A binder for this site had to cover exposed hydrophobic side chains on a helix while accommodating the polar side chains and backbone groups around them, which are costly to strip of water unless they find new partners. The target was a resolvase/invertase-type recombinase catalytic domain-containing protein from the Patescibacteria group.

Target sequence: MENKNNNALVYARVGTGKQCGKSESIVGQIRSCSKQAEKDGYIVAEKISDSGSANNIRRLGLKKLIDSVRKNKIGMVYVRDHSRLSRNLGDYVSLLNLFAKHEVELRIVKKN

Starting minibinder, 83 residues: QRRERLIIEAFDAFADALENPTDENIDEGIDALKELLTSAASVVKEARDEILSFIDSKASKMSPEAAKEFKRTADELLKLLEQ

All structures, and every gain or loss in binding, were computed, and none was checked by experiment. The starting design served as the first lead.

## Variant 1

Changing binder Leu6 to Trp, Leu33 to Gln and Ser39 to Ala seemed to hurt predicted binding badly. Leu6, in the first helix, had rested against target Phe99, Ala100 and Leu106, while Leu33 and Ser39, in the second, only grazed the target. The bulky indole may not have fitted, but no reliable complex emerged to show this.

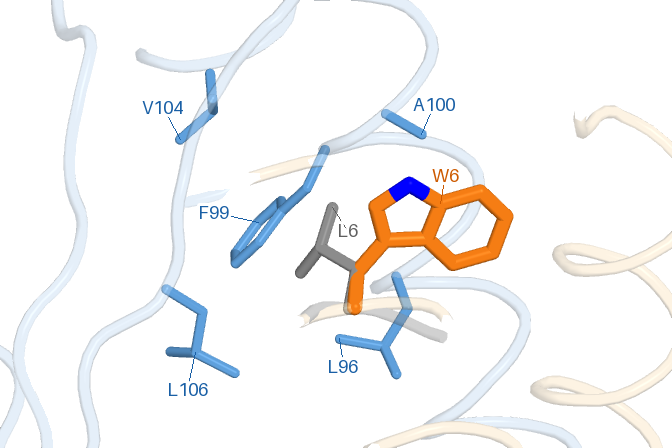
Leu6 to Trp overlaid on the earlier pose, with the old side chain gray, the new one orange, and target residues including Phe99, Ala100 and Leu106 blue. Only one of the repeated predictions is pictured each time, with dashes for its possible hydrogen bonds; the discussion ignores those that don't recur across predictions.

## Variant 2

With Glu9 to Asp and Ser39 to Thr, predicted affinity was far below that of the current lead. Binder Glu9 had reached target Ile108, and Ser39 had brushed target Asn97. Aspartate is shorter and both replacements suit helices less well, possibly explaining why the binder could not be placed confidently.

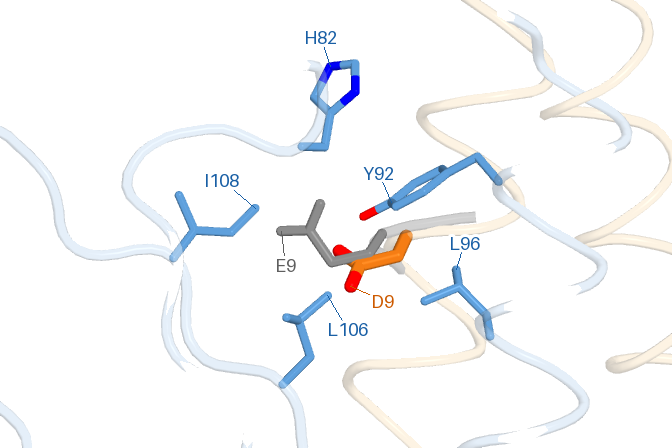
Glu9 to Asp overlaid on the earlier pose, near target Tyr92 and Ile108.

## Variant 3

Phe14 to Leu with Glu35 to Pro sharply reduced modelled target engagement. The original side chains had lain against target Leu89 and Asn97, respectively, and the variant had no dependable binding geometry. Proline lacks a backbone amide hydrogen and may have disrupted the second helix.

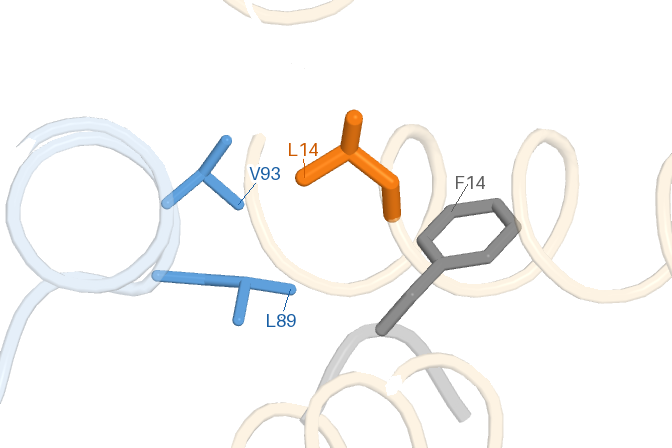
Phe14 to Leu beside target Leu89 and Val93.

## Variant 4

Carrying Leu6 to Met and Gly29 to Gln, the binder was expected to fall far short of the current lead. Its placement became uncertain. Gly29 had skimmed target Leu89 and Gly90, perhaps leaving no room for glutamine, and flexible methionine may have covered target Phe99 less well than leucine.

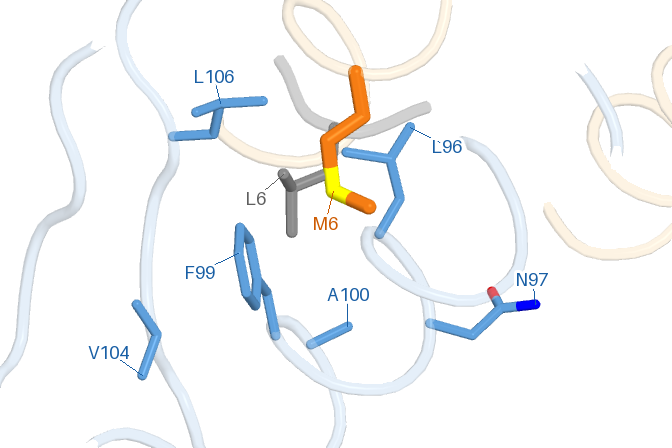
Leu6 to Met beside target Phe99, Ala100 and Leu106.

## Variant 5

For Arg5 to Leu, Ala10 to Thr and Glu35 to Asp, the interface was predicted to bind far worse. Removing binder Arg5 should have eased repulsion from target Arg107, yet no convincing complex formed. Disturbing Ala10 against target Val93, or Glu35 against target Asn97, may have outweighed any relief.

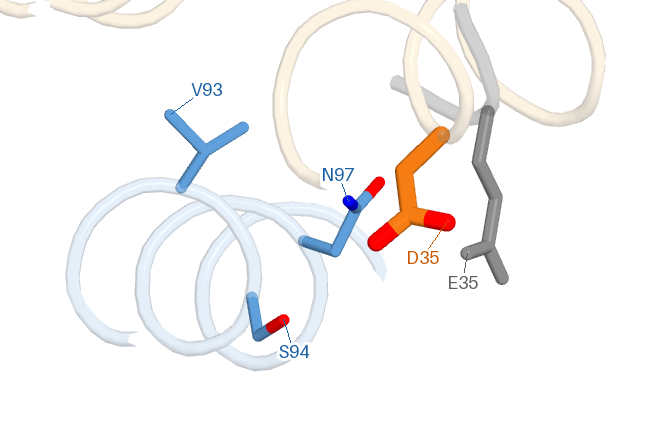
Glu35 to Asp overlaid on the earlier pose, near target Val93, Ser94 and Asn97.

## Variant 6

The computed effect of Leu6 to Asn, Phe14 to Met and Glu35 to Arg was negative. The binder sat differently: Met14 still met target Leu89, but Asn6 and Arg35 had no lasting partners. Polar asparagine was probably a poor match for the hydrophobic patch that leucine had covered.

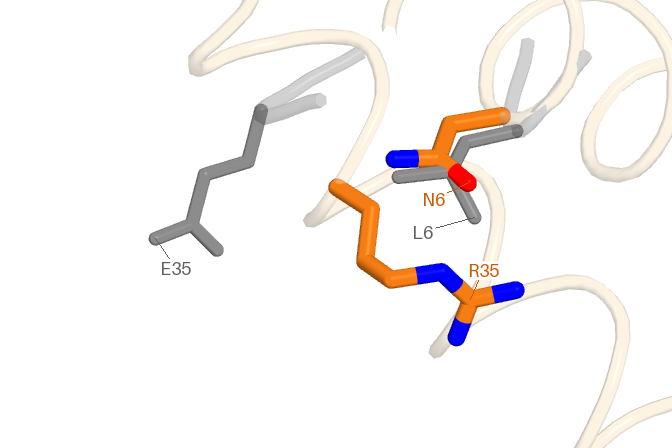
Leu6 to Asn and Glu35 to Arg, with the old binder overlaid on the new pose and no target residue near enough to draw.

## Variant 7

Changing Asn25 to Gly and Ala32 to Gln seemed to help predicted binding, and this became the current lead. In the binder's loop, Asn25 had leaned on target Asn88, whereas Gly25 made a backbone-to-backbone hydrogen bond with target Gly90, perhaps because glycine allowed a closer approach.

Gln32 kept alanine's packing on target Val93 and its backbone hydrogen bond to Asn97. Its longer, amide-tipped side chain also reached target Ser94 and hydrogen-bonded to Asn97. Nearby, binder Asp23 engaged target Asn88 and the Leu89 backbone, and binder Glu28 met target Gly90. Neither substitution was tested alone.

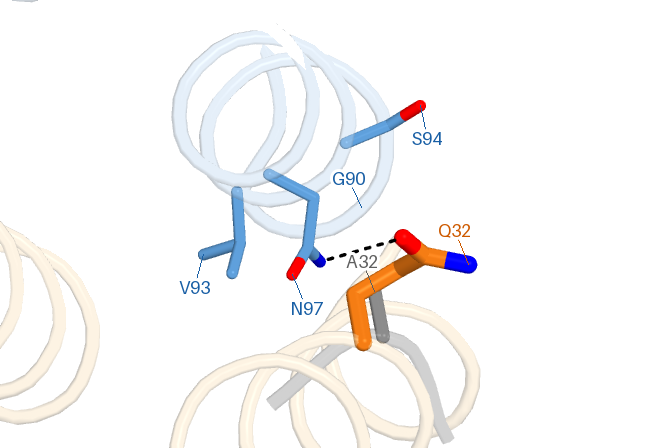
Ala32 to Gln beside target Val93, Ser94 and Asn97.

## Variant 8

With Leu6 to Tyr and Thr22 to Arg, modelled affinity was much lower than the current lead's. Tyr6 stayed on target Phe99 and Ala100 and hydrogen-bonded to the target Val104 backbone, while loop position 22 remained unengaged. However, binder Ala10 lost target Val93, and binder Gly25 and Glu28 lost target Gly90. The larger ring may have levered the binder away there.

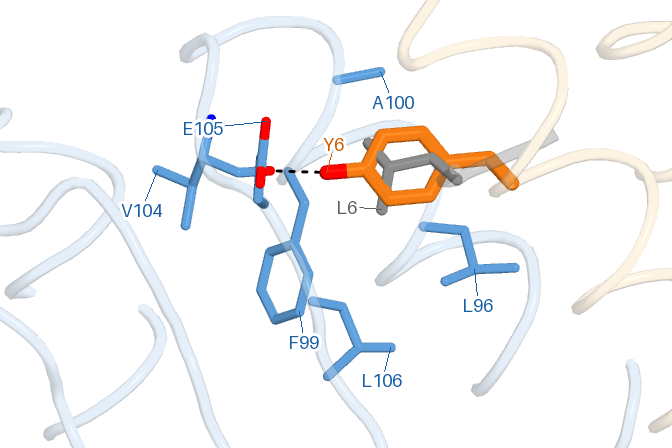
Leu6 to Tyr beside target Phe99, Ala100 and Val104.

## Variant 9

Leu6 to Tyr, Leu33 to Met and Ser39 to Lys reduced predicted engagement. Tyr6 again bonded to the target Val104 backbone and Met33 settled on target Val93, while Lys39 found no stable partner. Binder Ala17 and Asp23 lost their contacts around target Asn88 and Leu89, again suggesting that tyrosine's local gain cost contacts at the far end.

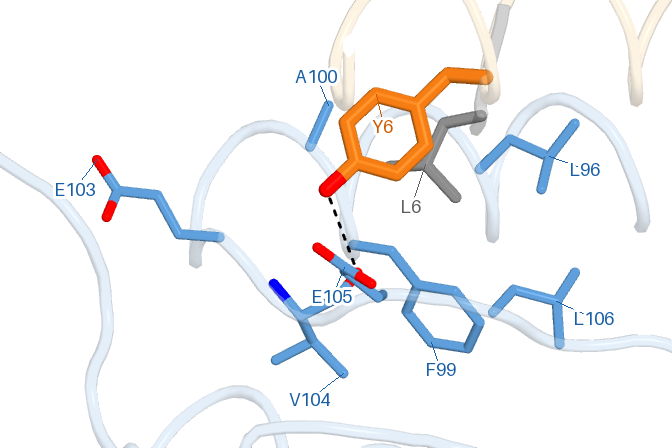
Leu6 to Tyr beside target Phe99, Val104 and Glu105.

## Variant 10

With Phe14 to Met and Ile26 to Met included, the binder was expected to track the current lead closely, and neither was kept. Met14 covered target Leu89 as phenylalanine had, and position 26 still only grazed it. A nonpolar side chain apparently sufficed without a ring.

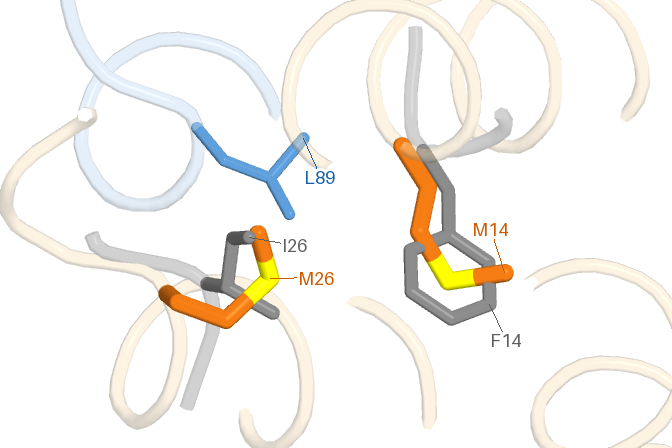
Phe14 to Met and Ile26 to Met beside target Leu89.

## Variant 11

For Gln1 to Leu, Gln32 to Met and Leu33 to Val, computed binding was far worse, with no trustworthy docking. Binder Gln1 and Leu33 had offered little contact, so suspicion fell on Met32, which could not reproduce glutamine's side-chain hydrogen bond to target Asn97. That substitution was not isolated.

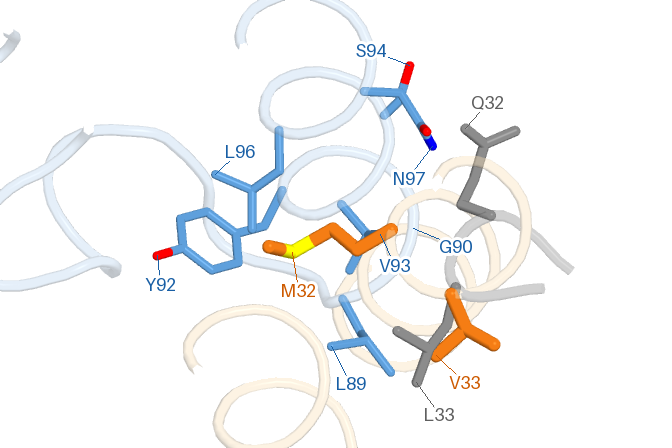
Gln32 to Met and Leu33 to Val overlaid on the earlier pose, near target Val93, Ser94 and Asn97.

## Variant 12

The predicted effect of Glu9 to Thr, Glu24 to Thr and Glu28 to Ser was positive, and all were carried forward. Glu24 had lacked a steady partner, but Thr24 paired its backbone with those of target Arg87 and Leu89 and hydrogen-bonded to target Asn88. Binder position 9 moved from target Ile108 to Tyr92, and Ser28 touched target Gly90 more lightly than glutamate had.

Binder Asp12 replaced Asp16 at target His82, and binder Asp23 released the target loop. Satisfying that loop's exposed backbone through Thr24 plausibly helped, although all these substitutions also removed negative charge.

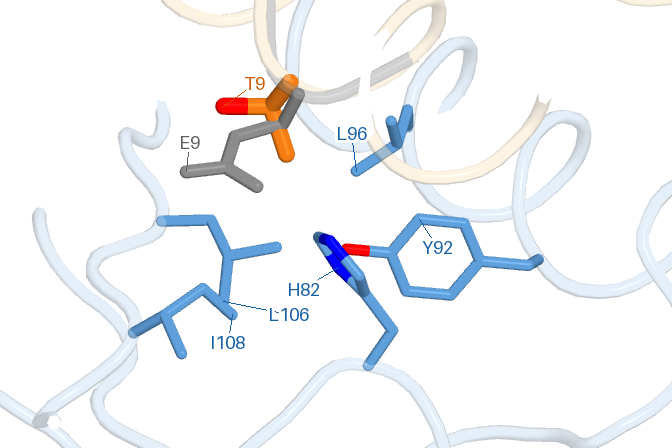
Glu9 to Thr beside target His82, Tyr92 and Ile108.

## Variant 13

Changing Asp12 to Arg, Asp23 to Trp and Gly25 to Val seemed to hurt modelled binding severely. Arg12 gave up the hydrogen bond to target His82 and put positive charge near target Lys110. Trp23 spread across the target loop, but Val25 lost the backbone bond to target Gly90, and Thr24 its bond to target Asn88. Added packing apparently could not compensate.

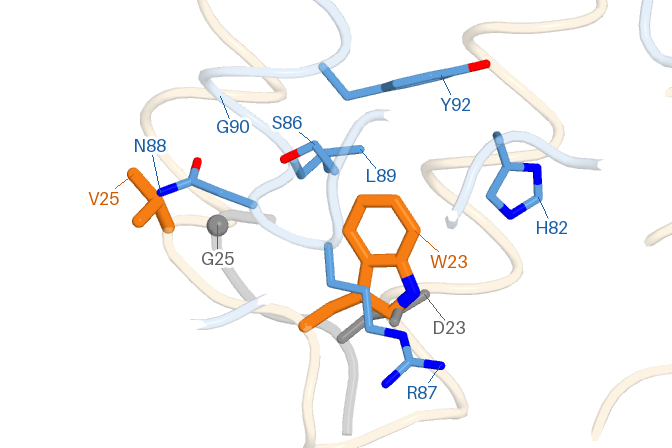
Asp23 to Trp and Gly25 to Val beside target His82, Asn88, Leu89 and Gly90.

## Variant 14

With Ala10 to Trp and Leu36 to Gln, predicted affinity fell far below the current lead's. Trp10 reached target Leu89 as well as Val93, while Gln36 hydrogen-bonded to target Asn97 without leucine's packing. Despite some gains elsewhere, binder Arg3 lost its bond to the target Ala100 backbone and Leu6 left target Phe99. Tryptophan may have acted as a wedge between the helices.

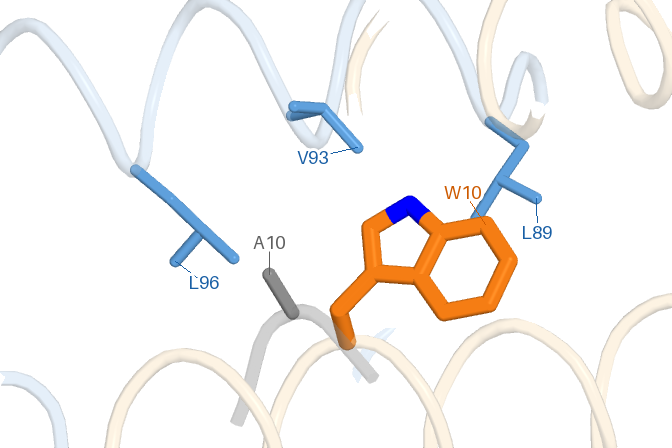
Ala10 to Trp beside target Leu89, Val93 and Leu96.

## Variant 15

Ala10 to Val with Gln32 to Asn reduced computed engagement. Val10 stayed against target Val93. The shorter Asn32 bonded to target Ser94 and the Gly90 backbone instead of Asn97, and binder Arg3, Leu6 and Glu35 also lost contacts. The amide's reach may have mattered, as may valine's bulk.

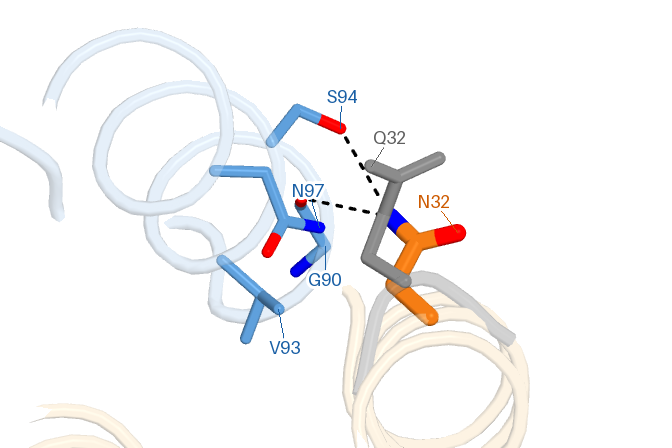
Gln32 to Asn beside target Gly90, Ser94 and Asn97.

## Variant 16

Carrying Ala10 to Ser and Leu36 to Phe, the binder was expected to underperform the current lead. Ser10 only brushed target Val93. Phe36 covered target Val93, Leu96, Asn97 and Ala100, but the hydrogen bonds to Asn97 from binder positions 32 and 36 disappeared. The ring may have crowded that polar arrangement.

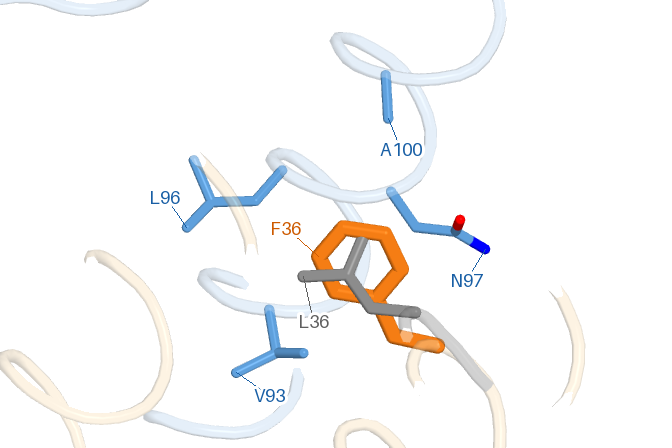
Leu36 to Phe beside target Val93, Leu96, Asn97 and Ala100.

## Variant 17

For Arg3 to Pro and Thr24 to Leu, the interface was predicted to bind worse. Pro3 lost arginine's hold on target Ala100. Leu24 lay against target Arg87 and Asn88 without threonine's hydrogen bonds, and binder Gly25 lost its bond to target Gly90. A new salt bridge from binder Asp12 to target Lys110 seemingly could not offset losses at both ends.

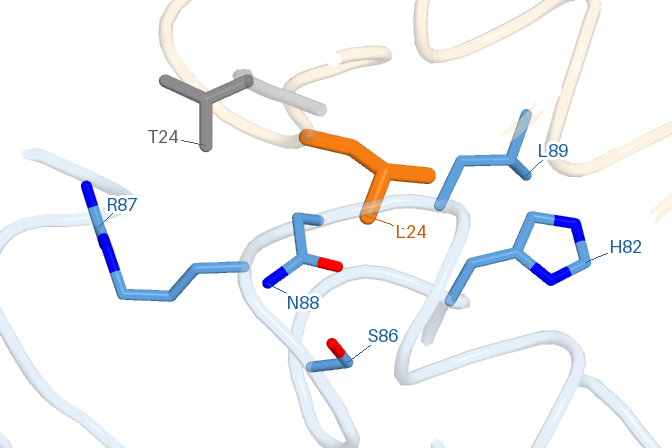
Thr24 to Leu near target Arg87, Asn88 and Leu89, with the old binder overlaid on the new pose.

## Variant 18

The computed effect of Asp23 to Ala and Leu37 to Met was positive, and both were kept. Position 23 still only skimmed target Arg87, and position 37 made no persistent contact, so their own contacts did not explain the gain. Elsewhere, binder Arg2 gained packing on target Glu103 and Leu36 on target Leu96, suggesting an indirect adjustment.

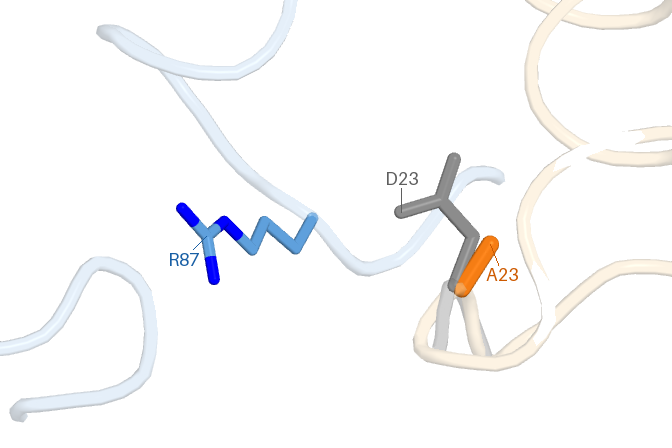
Asp23 to Ala beside target Arg87.

## The resulting design

Variant 18 was the best overall, with predicted binding far better than the start. It combined the substitutions of variants 7, 12 and 18.

Final sequence: QRRERLIITAFDAFADALENPTATGIDSGIDQLKELMTSAASVVKEARDEILSFIDSKASKMSPEAAKEFKRTADELLKLLEQ

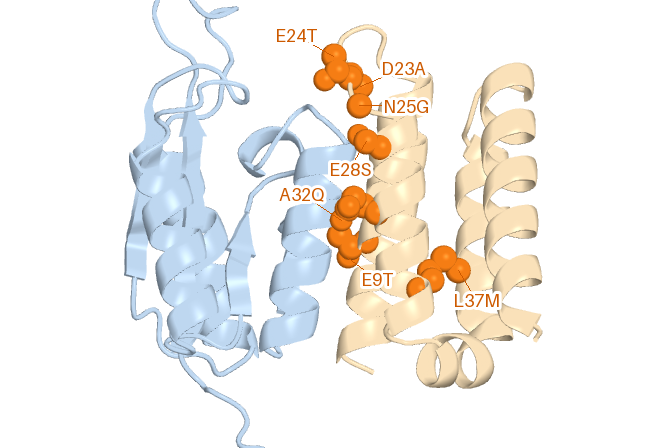
The whole final complex, with the target pale blue, the binder pale orange, and side chains that differ from the start as orange spheres.

## What the target asked of a binder

The predictions favored modest nonpolar side chains along the binder's first helix: Leu6 on target Phe99 and Ala100, a small Ala10 on target Val93, and phenylalanine or methionine at position 14 on target Leu89. Binder Thr9 and Ala13 covered target Tyr92. At the edges, binder Arg2 paired with target Glu103 and Glu105, Arg3 with the target Ala100 backbone, and Asp12 with target His82.

They also favored well-placed hydrogen bonds, from binder Thr24 and Gly25 to the target stretch from Arg87 to Gly90, and from binder Gln32 and the Leu36 backbone to target Asn97, with Glu35 packed alongside.

Because substitutions came in groups, the cautions remained inferences. The predictions argued against large rings at binder positions 6, 10 and 36, proline in the contacting helices, positive charge near target Lys110, and extra packing gained at the expense of those hydrogen bonds.